The target was the peptidase C39 domain-containing protein from Tenacibaculum.

Target sequence: MNKIKFIEQPYHSKKCGQACLSMVTGKSIDEVCTILGKKWSTCIESDLQTLLNKEGYKTTLIRASGMKLKAIPNNSIVLLSYPNETRHFVLKSADKIYDPSVGVIDQMLAYIEVLHYLTFEKS

Starting minibinder: MLSEQEIYDVAKEWVARYYPILGSPEVVPELARDLARYLTEGVPPGSEAMESLNEEQREAFRRGAKEAIEELAALEQ

Predicted starting complex, target first:
């Protein structure tokens, strides 16, 4: 069980997915962008799950509409949606939320909804 | 329901609390707007004030953000 080192996304970036992958795999954000062929927005299935599987993780993608973030298992990348439908990725591990935009926090505000989550386990 | 003004006011309070580390009182409103916009709209912080922060100052901003989120979550209840 490896301790997560927080990695902040660059300002003005849409690299929250890449930052979450970076925290999980230990690769830099730039390296993740290169592997994915994407500098910006990522898809939880085609980008995140695919890369983690390729890196030897066992993963499960779950549709989580209506779940609270507290109920999401640790070692998950979580896709969130704001009321204006802006989407955001965070990493949940050891009951902490690693949010590439604002740091390590204990919770998200209740109006921010969970859409999906992707569990990962090193096999 | 939290209003945009409530979110901004709490964000400003907590960002201002770390002003001695942040270096200048002039950046506090801009950083507070960054945090408030992130919390309400999901827009990543990226203002000129945010870009001007060194690593220690960015850590202070993140501590302020965590405290603001905790207070706002309590207000939601």

All structures and outcomes here were computed predictions, unconfirmed by experiment.

## Variant 1

Bearing Y38N+T40W+P45V+I69Q, the binder was predicted to bind far less strongly than the starting design, which remained the incumbent. On binder helix 2, Tyr38 had hydrogen-bonded to target Tyr82, His88 and Asp99, while Ile69 on helix 4 had rested against target Ile105 and Gln107. The variant could not be placed reliably, so its contacts were unknown. Losing the ring at 38 was one plausible cause.

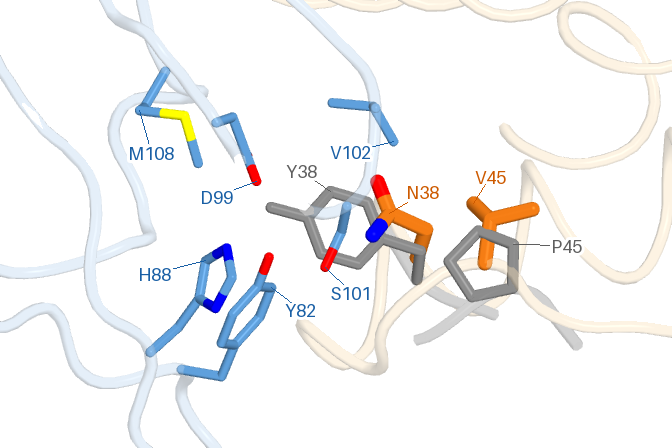
Y38N and P45V overlaid on the incumbent's pose near target Tyr82, His88 and Ser101, with old side chains gray, new ones orange and target residues blue. The close-ups each come from a single predicted structure, whose polar contacts are dashed; the text counts only contacts that most of the models share.

## Variant 2

Consider Y19L+E51L+N54D+E70R, which sharply lowered predicted affinity. Binder Glu51, on helix 3, had lain against target Tyr11 and hydrogen-bonded to His12, a bond leucine's side chain cannot make. Binder Glu70 had sat near the negative target Asp106, so arginine looked complementary, yet no dependable complex emerged. Binder positions 19 and 54 had made no lasting contact.

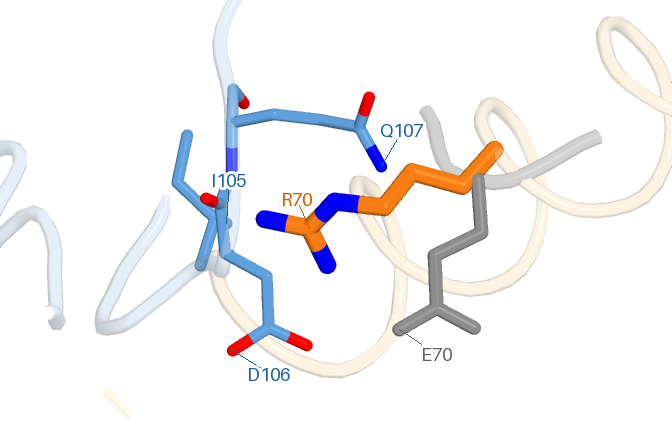
E70R superimposed on the incumbent's pose, beside target Ile105, Asp106 and Gln107.

## Variant 3

S47D+K66W read as a large loss in predicted affinity. Lys66, on binder helix 4, had laid its carbon chain against target Ile105 and formed a salt bridge with Asp106, whereas binder Ser47 only grazed target His12. Tryptophan cannot supply that charge, which might explain why the variant found no clear binding position.

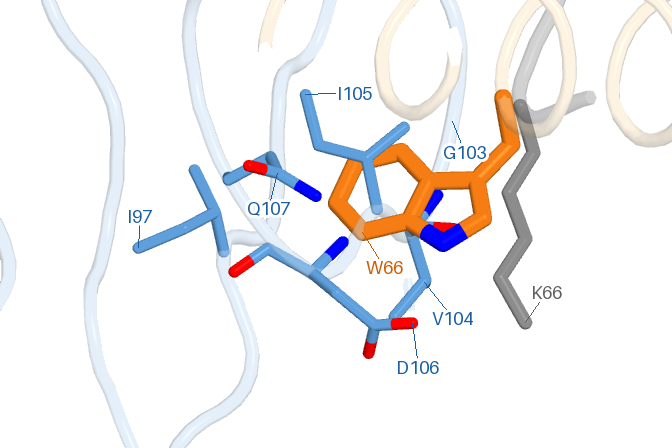
K66W on the incumbent's pose, near target Ile105 and Asp106.

## Variant 4

For L39M+E41M, the computed change in binding was a steep decrease. On binder helix 2, Leu39 had pressed against target Leu109 and bonded through backbone to Tyr111, and binder Glu41 had backbone hydrogen bonds with target Asn84 and Thr86. Methionine keeps the backbone groups, so altered side-chain shape or flexibility may have unsettled the fit.

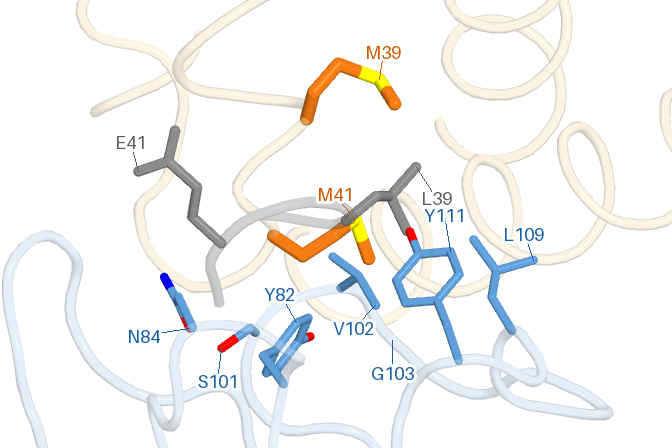
L39M and E41M overlaid on the incumbent's pose, with target Asn84, Leu109 and Tyr111.

## Variant 5

I69A+A73L was predicted to render the binder much less potent at binding. Both helix 4 residues had touched target Gln107, and binder Ile69 had also reached target Ile105. Shrinking one and enlarging the other could have left a gap beside a clash, although no trustworthy structure was available to check this.

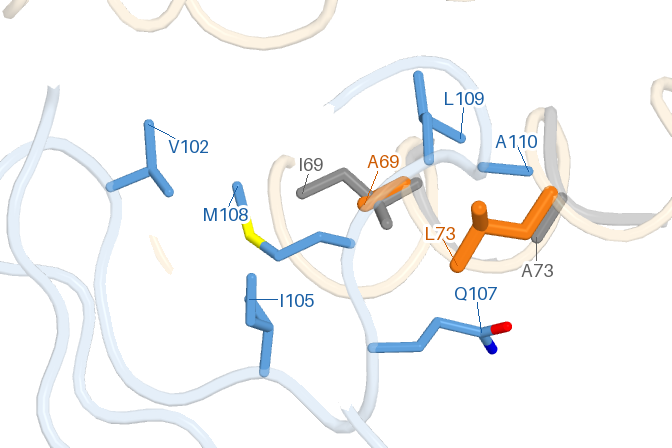
I69A and A73L on the incumbent's pose, facing target Ile105 and Gln107.

## Variant 6

With Y38Q+A73N, the binder was expected to bind far more weakly. Binder Tyr38 had nestled among target Tyr82, His88, Ser101 and Val102. Glutamine can hydrogen-bond but offers no ring for such packing, and asparagine added polar bulk where binder Ala73 had met target Gln107. Either could have left the binding mode uncertain.

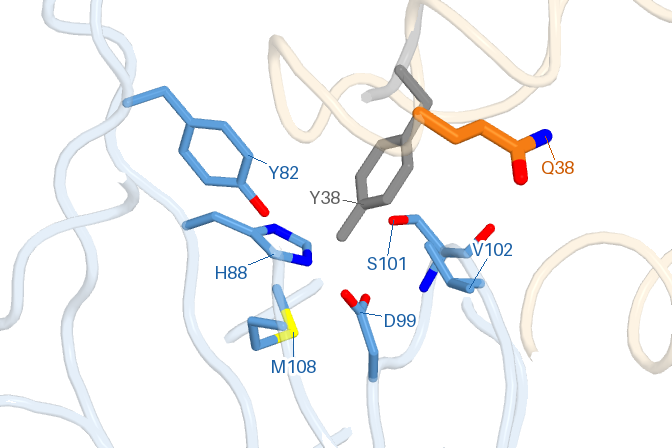
Y38Q among target Tyr82, His88, Asp99 and Val102.

## Variant 7

Take Y19V+Y38H+E41D+M50A, which greatly raised predicted affinity and became the incumbent. Binder His38 lost tyrosine's contacts with target Tyr82 and its hydrogen bond to His88, but still packed against His88, Ser101 and Val102 and bonded to Asp99. A smaller polar ring apparently sufficed.

Binder Asp41 hydrogen-bonded to target Asn84, where Glu41 had relied on a backbone bond, and kept the backbone bond with target Thr86. The shorter acid may have suited that spacing. Binder Ala50 still touched target Tyr11, position 19 stayed off the interface, and binder Ile69 lost contact with target Gln107. These modest shifts did not clearly explain so large a gain, and no substitution could be credited alone.

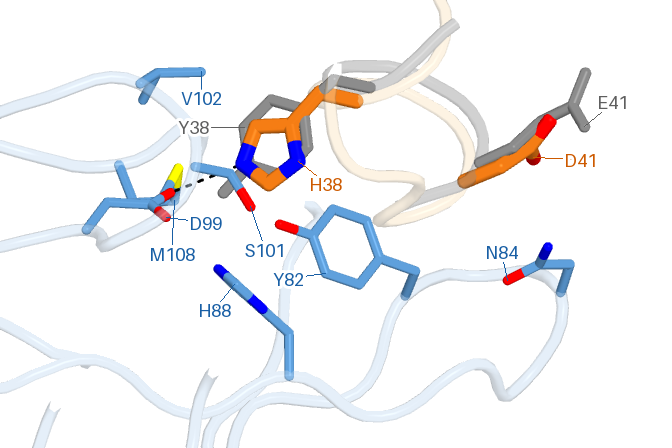
Y38H and E41D with target Tyr82, Asn84, His88 and Asp99.

## Variant 8

G42A+R62L came out as a major loss in modelled affinity against the new incumbent. Arg62, on binder helix 4, had stretched across target Phe6, Val102 and Gly103 and formed a salt bridge with Glu8. Leucine has neither that reach nor that charge. Replacing the flexible Gly42 might also have strained the binder's loop.

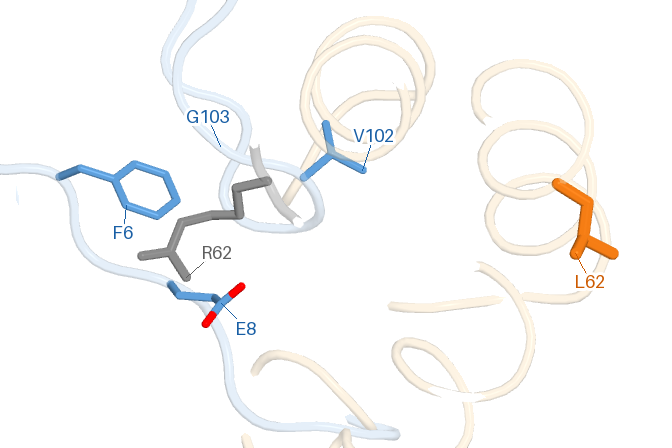
R62L superimposed on the incumbent's pose, near target Phe6, Glu8 and Val102.

## Variant 9

The predicted effect of G42P+A50F+E51R+E76K on binding was a large decrease. Glu76, ending binder helix 4, had leaned on target Leu109 and Ala110 and hydrogen-bonded to the Ala110 backbone. Lysine's side chain cannot replace a carboxylate as an acceptor. A rigid proline in the binder loop, or phenylalanine crowding target Tyr11, could also have contributed.

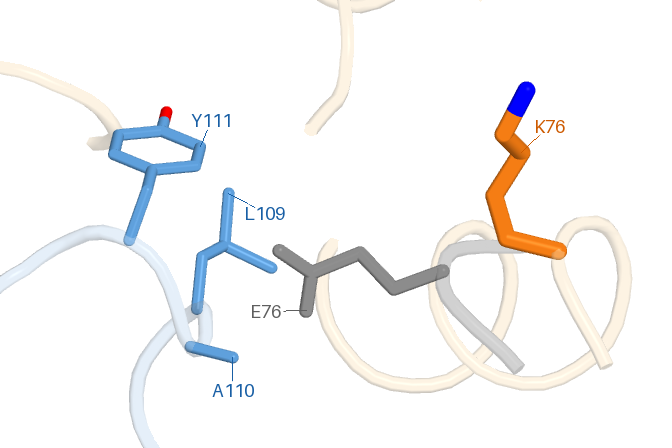
E76K on the incumbent's pose, beside target Leu109, Ala110 and Tyr111.

## Variant 10

E51K+E70V+L72A+E76K left the binder far less potent in predicted binding. Alanine trimmed away much of binder Leu72, which had covered target Leu109, and the binder again lost Glu76 next to it. Binder Glu51 by now only brushed the target. Any relief of the repulsion between binder Glu70 and target Asp106 was apparently outweighed.

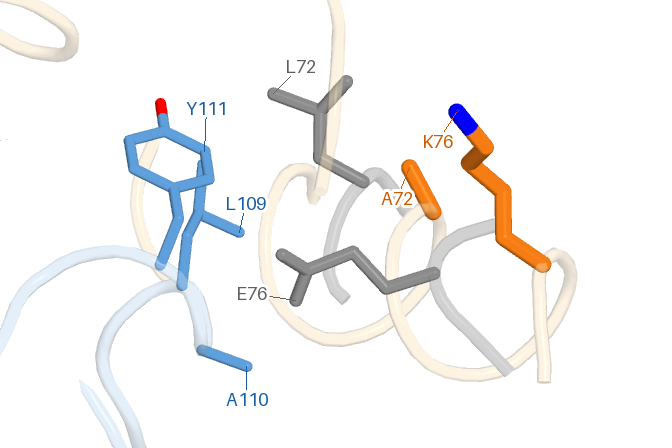
E76K and L72A overlaid on the incumbent's pose, near target Leu109 and Ala110.

## Variant 11

Carrying H38T+P45Q+E70H+L72V, the binder was modelled as binding much less strongly. Threonine was probably too short to reproduce the packing of binder His38 or its bond to target Asp99. The binder also gave up loop residue Pro45, which had touched target Tyr11 and Ser101, and shortened its side chain facing target Leu109.

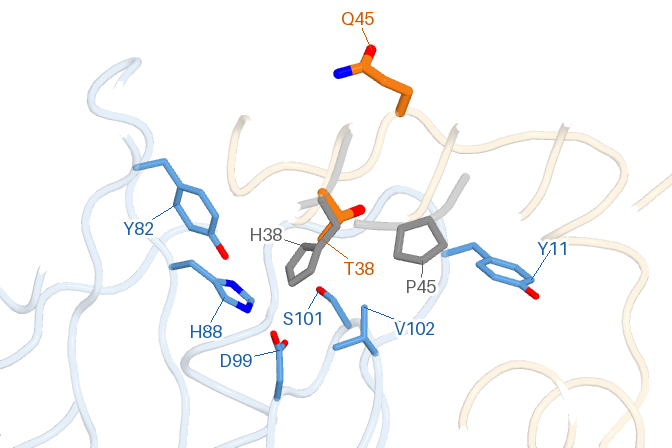
H38T and P45Q on the incumbent's pose, with target Tyr11, His88, Asp99 and Ser101.

## Variant 12

Consider A50E+E76K, under which computed affinity fell far below the incumbent's. Glutamate put a charge where the small binder Ala50 had met target Tyr11, and lysine replaced the acceptor for the target's Ala110 backbone. Every variant containing E76K fared badly, which made it a suspect, but it was never tested alone.

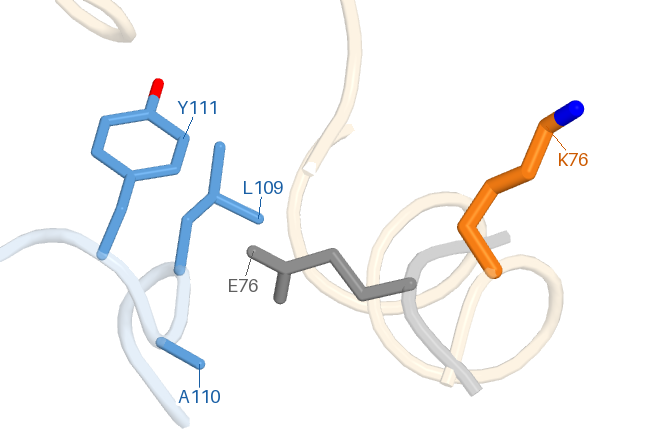
E76K superimposed on the incumbent's pose, facing target Leu109 and Ala110.

## Variant 13

P29E+G46Q read as a gain in predicted affinity, and both substitutions joined the incumbent. In the binder loop, Gly46 had only skimmed target His12, whereas Gln46 packed against it. Adding a side chain plausibly buried more of that ring. Binder position 29, on helix 2, made no persistent contact before or after, though an indirect effect remained possible. Binder Arg62 stopped packing against target Glu8 but kept their salt bridge.

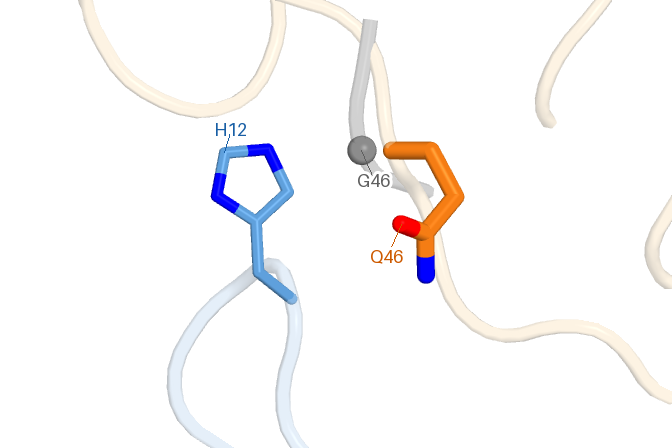
G46Q beside target His12.

## Variant 14

For H38S+L72Q, the expected change in binding was a sharp decrease. Serine could fill little of the space that binder His38 had occupied against target His88, Ser101 and Val102. Glutamine presented a polar amide to the hydrophobic target Leu109. Either mismatch might have prevented a well-defined complex.

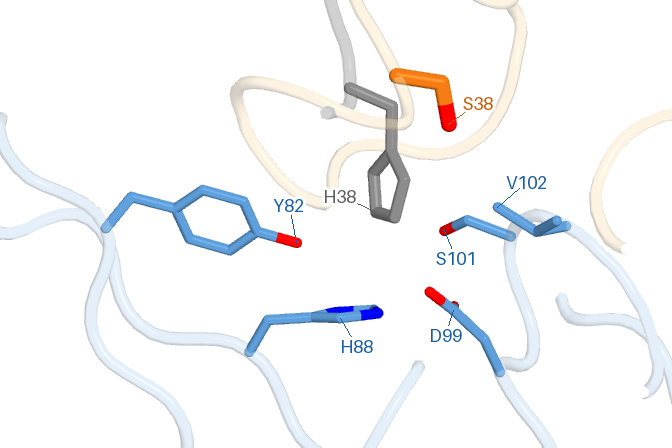
H38S on the incumbent's pose, among target His88, Asp99, Ser101 and Val102.

## Variant 15

P44F+K66G+L72A+E76D was predicted to make binding far weaker. On binder helix 4, it removed the salt bridge to target Asp106 and shortened the side chains at 72 and 76 that had met target Leu109. Glycine also tends to destabilize helices. Binder Pro44 had made only glancing contact, so the role of phenylalanine was unclear.

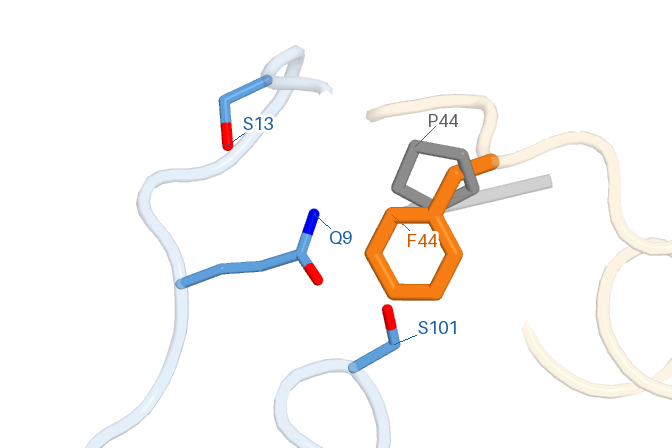
P44F overlaid on the incumbent's pose, near target Gln9, Ser13 and Ser101.

## Variant 16

Bearing H38M+I69E, the binder was predicted to hold the target far less strongly. Methionine has bulk but lacks histidine's ring and its donor for target Asp99. Glutamate brought a charge to where binder Ile69 had met the hydrophobic target Ile105. With no reliable placement, these remained inferences.

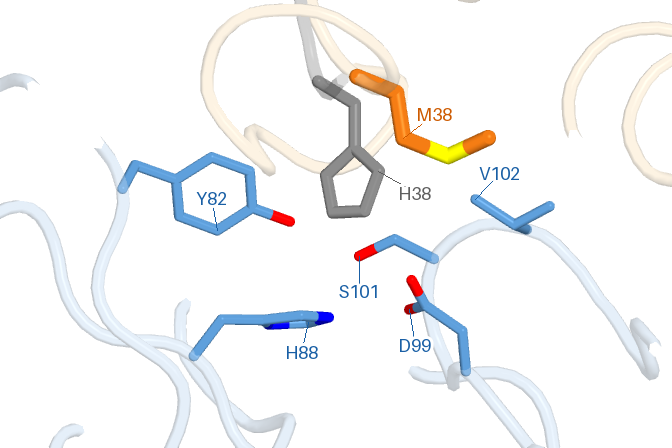
H38M on the incumbent's pose, near target His88, Asp99 and Val102.

## The resulting design

The best design was variant 13, carrying Y19V+P29E+Y38H+E41D+G46Q+M50A. Its interface was confidently modelled, and its predicted binding far exceeded that of the start.

Final sequence: MLSEQEIYDVAKEWVARYVPILGSPEVVEELARDLARHLTDGVPPQSEAAESLNEEQREAFRRGAKEAIEELAALEQ

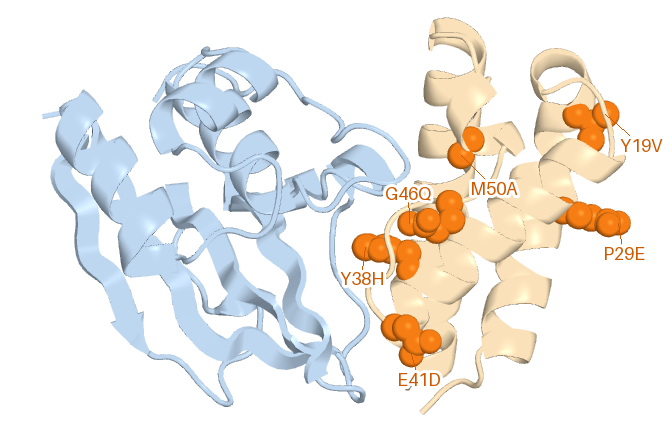
The final complex, with the target pale blue, the binder pale orange and side chains that differ from the start as orange spheres.

## What the predictions favored

Because substitutions always came in groups, preferences at single positions were inferred. On binder helix 2, the predictions favored a hydrogen-bonding ring at 38 facing target His88 and Asp99, histidine in the best design, with leucine at 39 against target Leu109 and aspartate at 41 beside target Asn84. Glutamine at binder 46 covered target His12, and alanine sufficed at binder 50 against target Tyr11.

On binder helix 4, they favored long positive side chains at 62 and 66 for target Glu8 and Asp106, hydrophobic ones at 69 and 72 for target Ile105 and Leu109, and glutamate at 76 for the target's Ala110 backbone.

The binder changes to avoid, judging by the variants predicted to bind poorly, were ringless residues at 38, replacement of Gly42, loss of either positive charge, smaller or polar residues at 69 and 72, and charge reversal at 76.